The MpsC domain-containing protein of Bacillus sp. SJS poses a problem of mixed chemistry. Its site combines nonpolar side chains on helices and strands, charges of both signs, and exposed backbone groups. A binder must cover the greasy surface without stranding polar groups that give up their water.

Target sequence: MLFFYRGDRMSKGEMEDIISRLITKWEKEYLGRGPLQVKTSILDHAVLVVLKGVLTPAEQKISETESGLLSVKKIRAELVESGADELKQIVSSATGMEIMSFHTDISTRTGERVMVFLMG

Starting nanobody (VHH): QVQLQESGGGLVQAGGSLRLSCAASGSTSGINITDWDRQAPGKQRELVATILNGGYTLYADSVKGRFTISRDNAKNTVYLQMNSLKPEDTAVYYCNAKVKRGGLDVDNYWGQGTQVTVSS

The predicted pose of the binder on its target:
């Protein structure tokens, strides 16, 4: 049997694409809906992920009041806590790096979520 | 160094099934990501399926629901189960292993490929 291999470096863009696609899949599977767009940027010691279109029409409508806005943000914070270990593991698996901490928030005005994964 | 050996290709009727194997040998403990790509004559190579070390999977839209990537860690082998095959699945299928080298750098290793031909 003949074996063939070659060593090429994976570009940062390929890794960013893998992370974006896995986070999209995670959102669909975990939350029952996917975002409209996910963009990943790998920085020196962090991975930044911006998700667009993450709010349902119902959540957008609820956020039009101050109390509704706070309720949506609170629910999203609880979702971050419940899914944070898996999100960190996804990014760790794709990058091969240990993720030291995970931070996220949502803009109820724009329907965008930001995720920041800090690496060791 | 990592060596990859694909097997399981062949000629099959449309609607049939094949199972491809990608057996890895050498310094396999550093394999982070394993892909199946394919290239049809006169076309560019395209990603078919991906499996990460943590077990996360991704599929091209054209094969979703028909193909399944899986891994047997005891055998250092990644499989591609291809069901409901169509003539447009005809291609040389390549296994690719991405091995982390430190930081965000990874090396790619490729097998020689295995031909899959789907007759109508």
């Amino acid at each position: 049997m003949l074996f063939f291999y070659r060593g090429d470096r994976m570009s940062k863009g390929e890794m960013e694409d893998i992370i974006s696609r896995l986070i999209t899949k995670w959102e669909k599977e975990y939350l029952g809906r996917g975002p409209l767009q996910v963009k990943t940027s790998i920085l020196d010691h962090a991975v930044l992920v911006v998700l667009k279109g993450v709010l349902t029409p119902a959540e957008q409508k609820i956020s039009e009041t101050e109390s509704g806005l706070l309720s949506v943000k609170k629910i999203r914070a609880e979702l971050v806590e419940s899914g944070a270990d898996e999100l960190k593991q996804i990014v760790s698996s794709a990058t091969g790096m240990e993720i030291m901490s995970f931070h996220t928030d949502i803009s109820t005005r724009t329907g965008e979520r930001v995720m920041v994964f800090l690496m060791g | 160094q990592v060596q990859l050996q694909e097997s399981g290709g062949g000629l099959v009727q449309a609607g049939g099934s094949l199972r491809l194997s990608c057996a890895a040998s050498g310094s396999t403990s550093g394999i982070n990501i394993t892909d199946w790509d394919r290239q049809a004559p006169g076309k560019q190579r395209e990603l078919v399926a991906t499996i990460l070390n943590g077990g996360y999977t991704l599929y091209a839209d054209s094969v979703k629901g028909r193909f399944t990537i899986s891994r047997d860690n005891a055998k250092n082998t990644v499989y591609l189960q291809m069901n409901s095959l169509k003539p447009e699945d005809t291609a040389v299928y390549y296994c690719n292993a991405k091995v982390k080298r430190g930081g965000l750098d990874v090396d790619n290793y490729w097998g020689q490929g295995t031909q899959v031909t789907v007759s109508s």

All structures and binding outcomes here are computed predictions, not measurements. Numbering is sequential along each chain and follows no antibody scheme. Every mutation is in the nanobody and is made on the parent sequence, the best design so far.

## Variant 1: N32I+L52D+Y59Q

Binder Asn32 hydrogen-bonds to the backbone of target Ser93 and Ala94. Leu52 rests against both and against target Leu22, while Tyr59 grazes target Arg21. The variant is much less likely to bind, by the model, and has no reliable pose. Placing a carboxylate against nonpolar surface is a plausible cause.

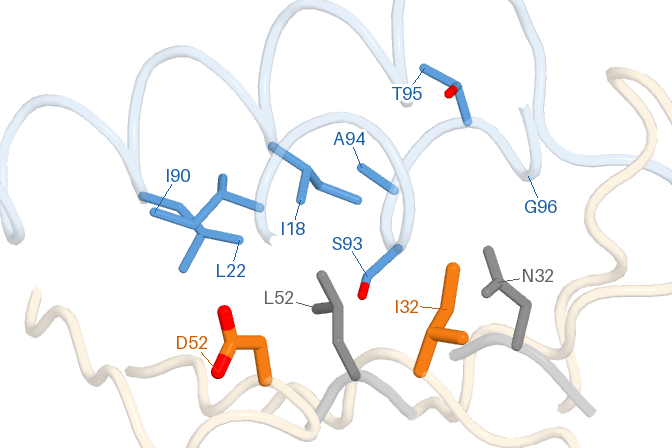
L52D and N32I (old side chains gray, new orange) near target Leu22, Ser93 and Ala94 (blue). Here and below, any dashes link polar atoms that lie close in one sampled model; the description keeps to bonds found in a majority of the models.

## Variant 2: I33V+Y56F+L104V+N108S

Ile33 brushes target Met10, Ile18 and Ala94; Tyr56 lies across target Leu22, Glu86, Gln89, Ile90 and Ser93. Leu104 meets target Met15 and Thr95, and Asn108 hydrogen-bonds to target Asp8. Predicted binding is much weaker. No dependable complex emerges, perhaps because two nonpolar side chains shrink while the tyrosine hydroxyl disappears.

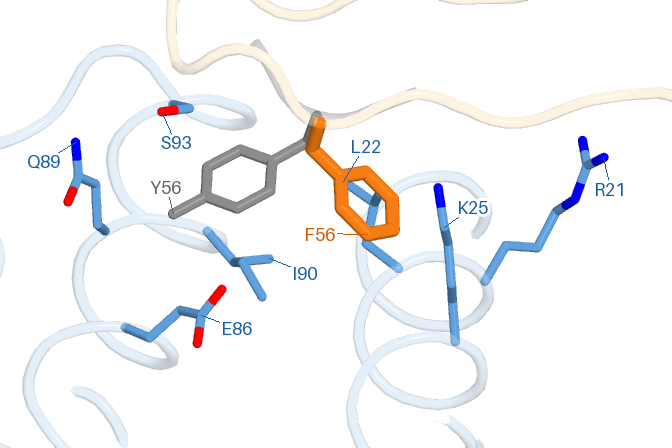
Y56F, overlaid on the parent pose, near target Leu22, Glu86 and Gln89.

## Variant 3: N32L+L52N+G54E+Y109F

Asn32 and Leu52 contact target Ser93 and Ala94, Gly54 skims that serine, and Tyr109 leans on target Tyr5. The model makes binding much less likely and cannot place the nanobody convincingly. This second polar replacement suggests that position 52 needs hydrocarbon, though neither is tested alone.

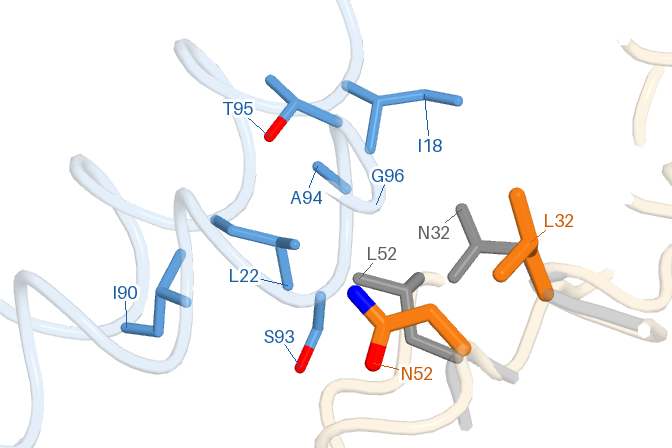
L52N and N32L, overlaid on the parent pose, near target Leu22, Ser93 and Ala94.

## Variant 4: I33M+N108S

Ile33 only just reaches target Met10, Ile18 and Ala94; Asn108 engages target Asp8 through both backbone and side chain. The variant is predicted to bind more tightly and becomes the parent sequence. Met33 presses against target Ile18, Leu22 and Ser93, and Ser108 keeps the backbone bond, although Tyr109 leaves target Tyr5. Longer, flexible methionine probably reaches surface that branched isoleucine cannot.

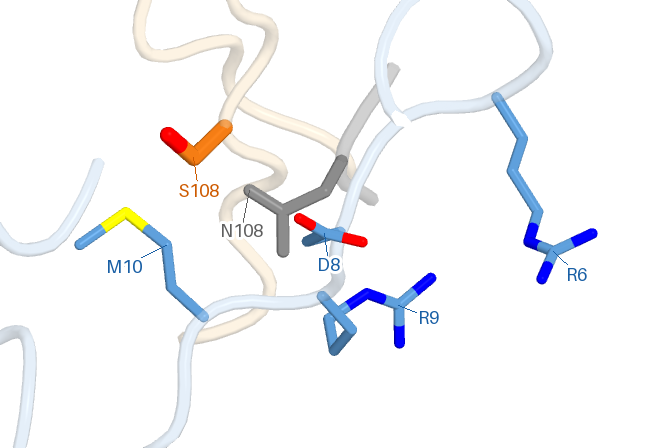
N108S beside target Asp8, Arg9 and Met10.

## Variant 5: N32F+L104F

Asn32 now touches target Ser93, and Leu104 sits among target Ile42, Thr95, Met97 and Met119. This pair is predicted to bind more weakly. Phe32 meets target Ala94 and Phe104 adds target Met15, but the pose shifts and Leu52 trades target Gln89 and Ile90 for Ala94. Accommodating both rings may disturb packing elsewhere.

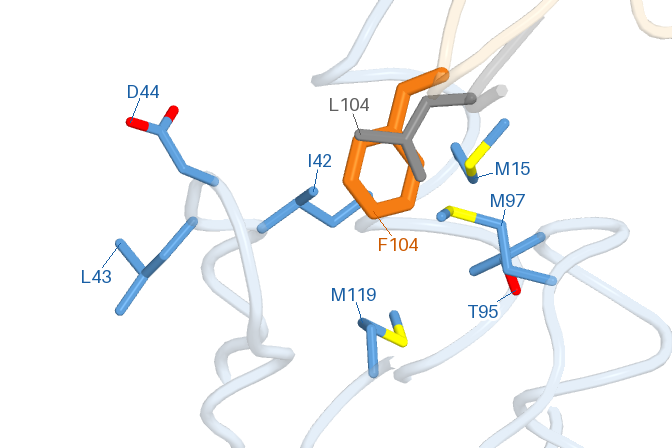
L104F among target Met15, Ile42, Met97 and Met119.

## Variant 6: Y56V+K98F

Tyr56 covers target Glu86 and Ile90, with a backbone hydrogen bond to Gln89; Lys98 lies along target Met10 and Ile18. Binding becomes much less likely, by the model, with no credible pose. Valine may cover too little of the helix, and a rigid ring may substitute poorly for flexible lysine.

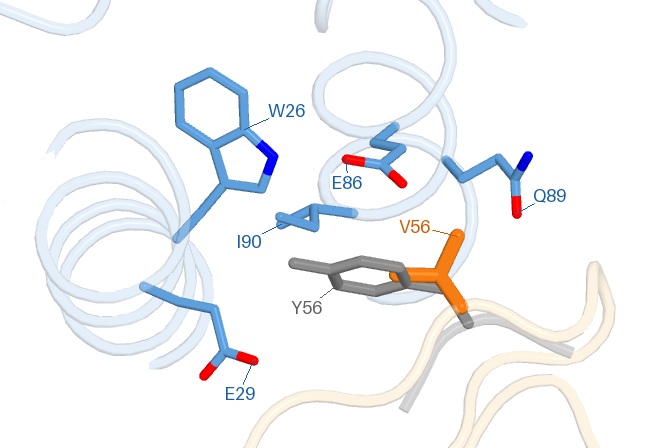
Y56V near target Glu86, Gln89 and Ile90.

## Variant 7: Y59E+D105N+Y109R

Tyr59 grazes target Lys25 and Glu29, Asp105 forms a salt bridge with target Arg9, and Tyr109 rests on target Arg6 and Gly7. Predicted binding tightens, and all three mutations carry forward. Asn105 hydrogen-bonds to target Arg9, and Arg109 makes a salt bridge with target Asp8. Yet Glu59 approaches the like charge of target Glu29, so the contacts do not clearly explain the gain.

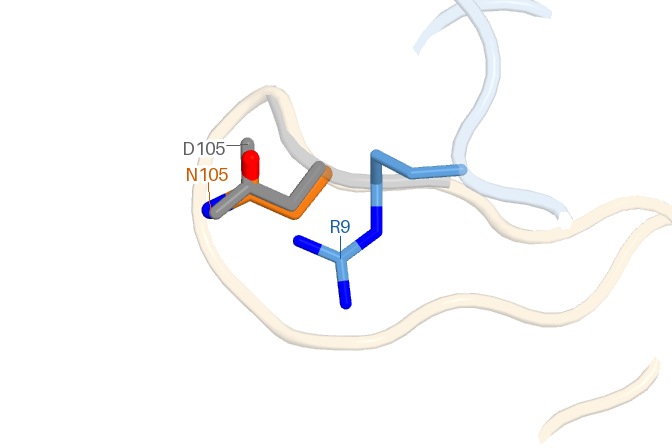
D105N beside target Arg9.

## Variant 8: G55F+Y56F+V106L+R109G

Gly55 skims target Gln89; Tyr56 contacts target Trp26, Glu86, Gln89 and Ile90. Val106 pairs backbones with target Met10 and also touches Met15 and Thr95, while Arg109 bridges to target Asp8. The variant is predicted to bind much more weakly. In a different pose, Phe55 finds no steady partner, Phe56 stays on the helices, and Leu106 meets target Arg9. Losing the backbone pairing may contribute, and the salt bridge goes too.

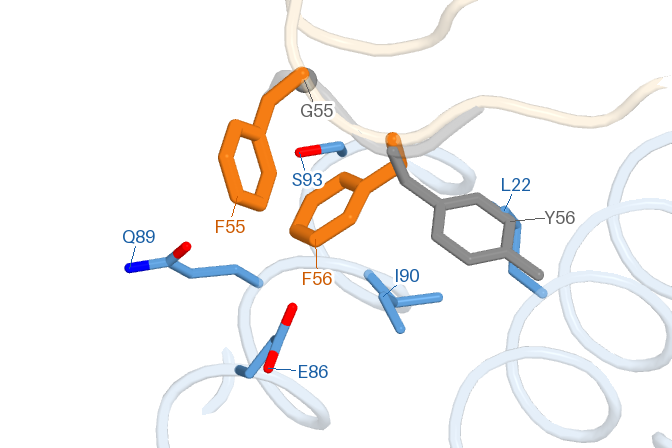
Y56F and G55F near target Glu86, Gln89 and Ile90, with the parent overlaid on the variant's pose.

## Variant 9: K100R+L104F

Lys100 brushes target Gly96, and Leu104 occupies the patch of target Ile42, Thr95, Met97 and Met119. The model rates this variant less likely to bind. Arg100 settles against that glycine, Phe104 keeps leucine's partners, and Leu58 loses target Glu29. These small differences leave the decline unexplained.

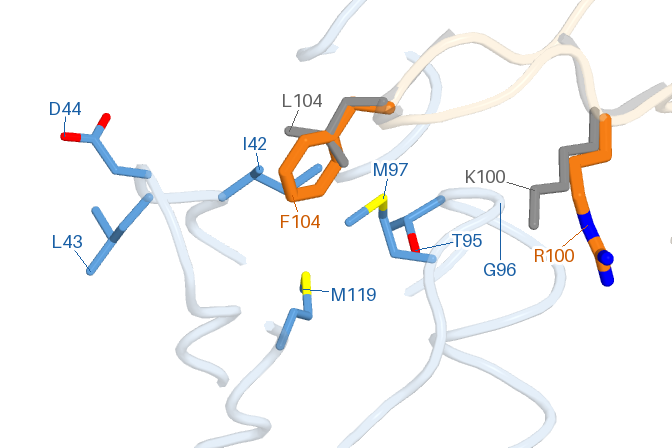
L104F and K100R near target Ile42, Gly96 and Met97.

## Variant 10: L58Y+E59K+V106A+D107E

Leu58 touches target Leu22, Lys25 and Glu29, with binder Glu59 near the last. Val106 nestles against target Met10, Met15 and Thr95, and Asp107 forms a salt bridge with target Arg9. Weaker binding is predicted. Tyr58 loses target Glu29, which Lys59 only grazes; Ala106 keeps just its backbone bond, and Glu107 lacks the bridge. These losses probably outweigh any relief of repulsion.

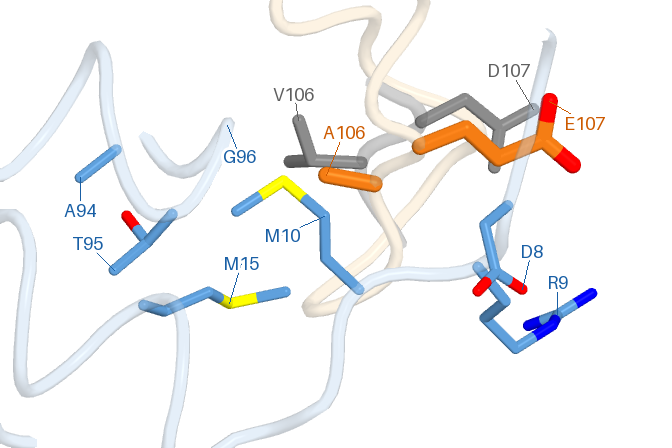
V106A and D107E near target Arg9, Met10 and Met15.

## Variant 11: G55A+L58M

Gly55 lightly touches target Gln89, while Leu58 spans target Leu22, Lys25 and Glu29. Predicted binding is about the same, so the parent sequence stays. Ala55 remains peripheral, Met58 exchanges target Glu29 for Trp26, and Asn32 loses its hydrogen bond to target Ser93. Methionine seems a comparable substitute here.

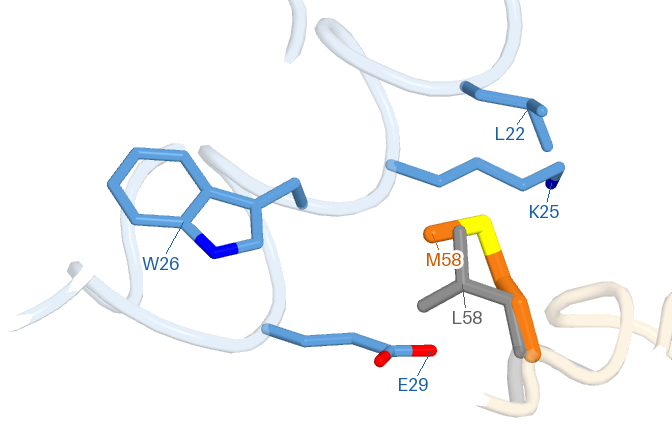
L58M near target Leu22, Lys25, Trp26 and Glu29.

## Variant 12: N32S+K98L+L104I+S108L

Asn32 contacts target Ser93, Lys98 lies on target Met10 and Ile18, Leu104 occupies the target's Met97 patch, and Ser108 pairs backbones with target Asp8. The variant is much less likely to bind, by the model. Without a trustworthy pose the cause is uncertain; lost charge and altered side-chain shapes are both candidates.

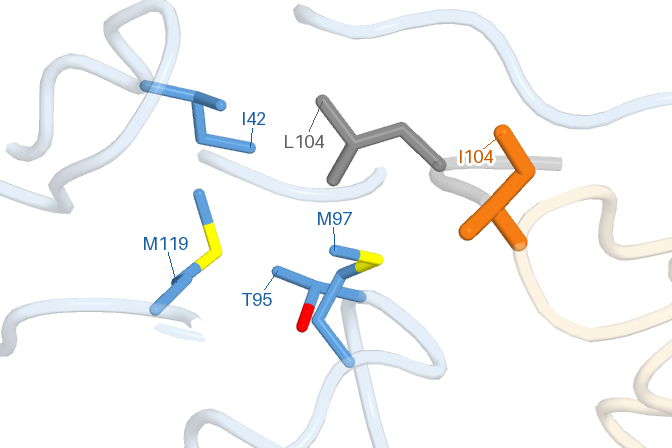
L104I, overlaid on the parent pose, among target Ile42, Thr95, Met97 and Met119.

## Variant 13: K100R+R109Y

Lys100 skims target Gly96, and Arg109 pairs with target Asp8. Binding is about as likely as before, by the model, and neither mutation is kept. Arg100 still only grazes the glycine, while Tyr109 returns to target Arg6 and Gly7. The salt bridge appears replaceable by packing.

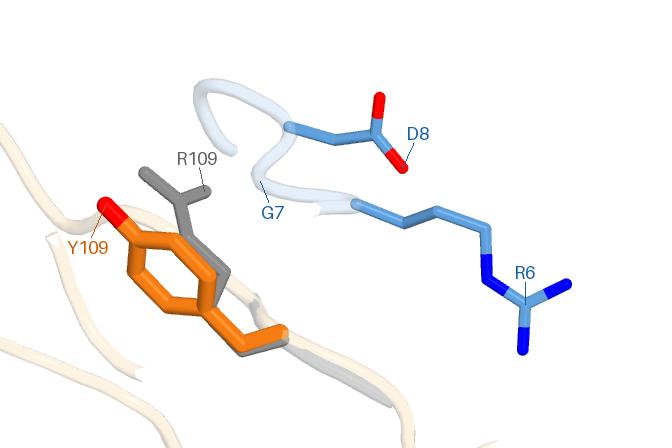
R109Y beside target Arg6, Gly7 and Asp8.

## Variant 14: N32L+K98R+L104F+R109Y

Asn32 engages target Ser93, and Lys98 target Met10 and Ile18. Leu104 sits in the target's Met97 patch, while Arg109 bridges to target Asp8. This combination is predicted to bind more tightly and becomes the parent sequence.

The pose shifts: Leu32 meets target Thr95, Arg98 gains a salt bridge with target Glu14, Phe104 reaches target Val47, and Tyr109 rests on target Gly7. The new ion pair and fuller packing plausibly help together. Since L104F also appears in two variants predicted to bind more weakly, its value likely depends on the pose.

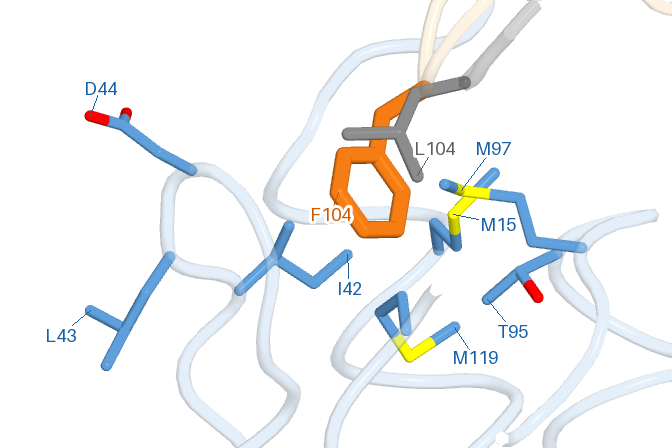
L104F among target Ile42, Thr95, Met97 and Met119.

## Variant 15: N53D+D107E+S108A+Y109F

Asn53 brushes target Ser93, Asp107 bridges to target Arg9, Ser108 pairs with target Asp8, and Tyr109 covers target Gly7. Much weaker binding is predicted. Ala108 keeps the backbone bond, but Glu107 abandons the salt bridge for target Gly7 and Asp8. Phe104 also loses target Val47, and Lys100 its hydrogen bond to target Thr95. Glutamate's extra methylene may misplace the charge and unsettle the loop.

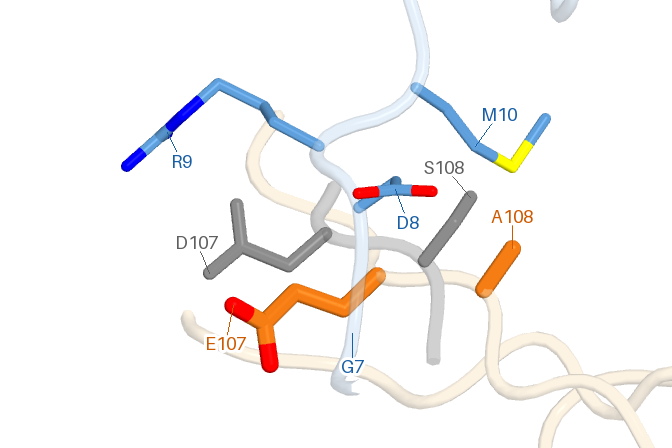
S108A and D107E beside target Gly7, Asp8 and Arg9.

## Variant 16: E59Y+K100R+N105D

Glu59 has no steady partner, Lys100 hydrogen-bonds to the backbone of target Thr95, and Asn105 grazes target Arg9. Predicted binding is essentially unchanged, and the parent sequence stands. Arg100 preserves lysine's bond, Tyr59 gains a backbone hydrogen bond to target Arg21, and Asp105 makes no lasting contact. These positions seem tolerant in this pose.

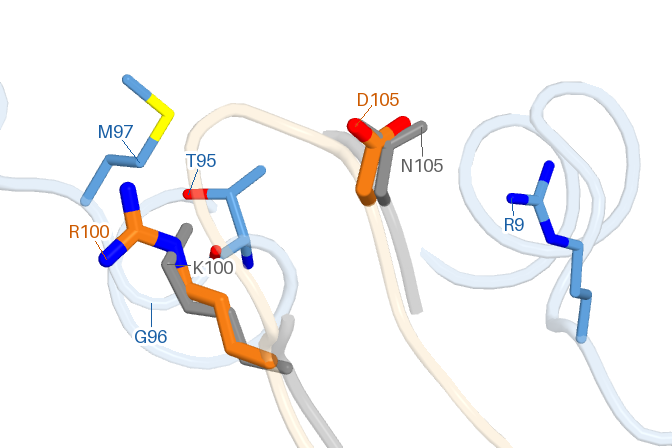
K100R and N105D near target Arg9, Thr95 and Gly96.

## What the site favors

The best design is variant 14, carrying N32L+I33M+Y59E+K98R+L104F+D105N+N108S. It has a confidently modelled interface and is predicted to bind much more tightly than the starting nanobody.

Final sequence: QVQLQESGGGLVQAGGSLRLSCAASGSTSGILMTDWDRQAPGKQRELVATILNGGYTLEADSVKGRFTISRDNAKNTVYLQMNSLKPEDTAVYYCNARVKRGGFNVDSYWGQGTQVTVSS

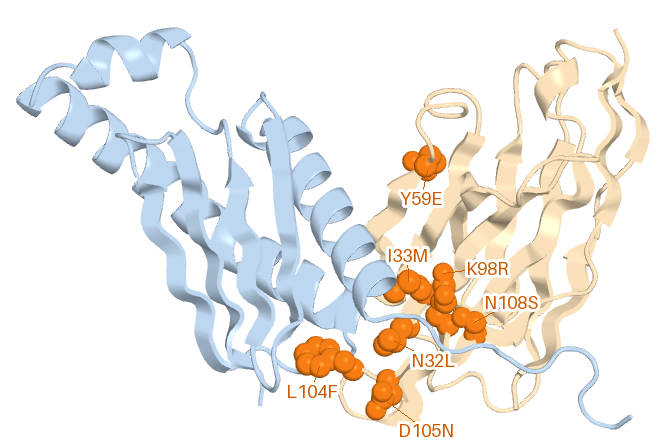
The final complex, with the target pale blue, the binder pale orange and the mutated side chains as orange spheres.

No mutation is tested alone, so individual preferences are inferences. The predictions favor nonpolar CDR1 and CDR2 side chains against the target's helices: binder Leu32, Met33 and Leu52, with leucine or methionine at 58 and tyrosine at 56. In CDR3 they favor leucine or, where the pose allows, phenylalanine at 104 in the target's Met97 patch. Val106 and a small residue at 108 pair backbones with target Met10 and Asp8. Binder Arg98 and Asp107 supply complementary charges for target Glu14 and Arg9.

The predictions disfavor polar residues at binder position 52, replacement of Tyr56, nonpolar residues at 98, resizing Val106, and lengthening Asp107. Positions 59, 100, 105 and 109 appear to allow more choice.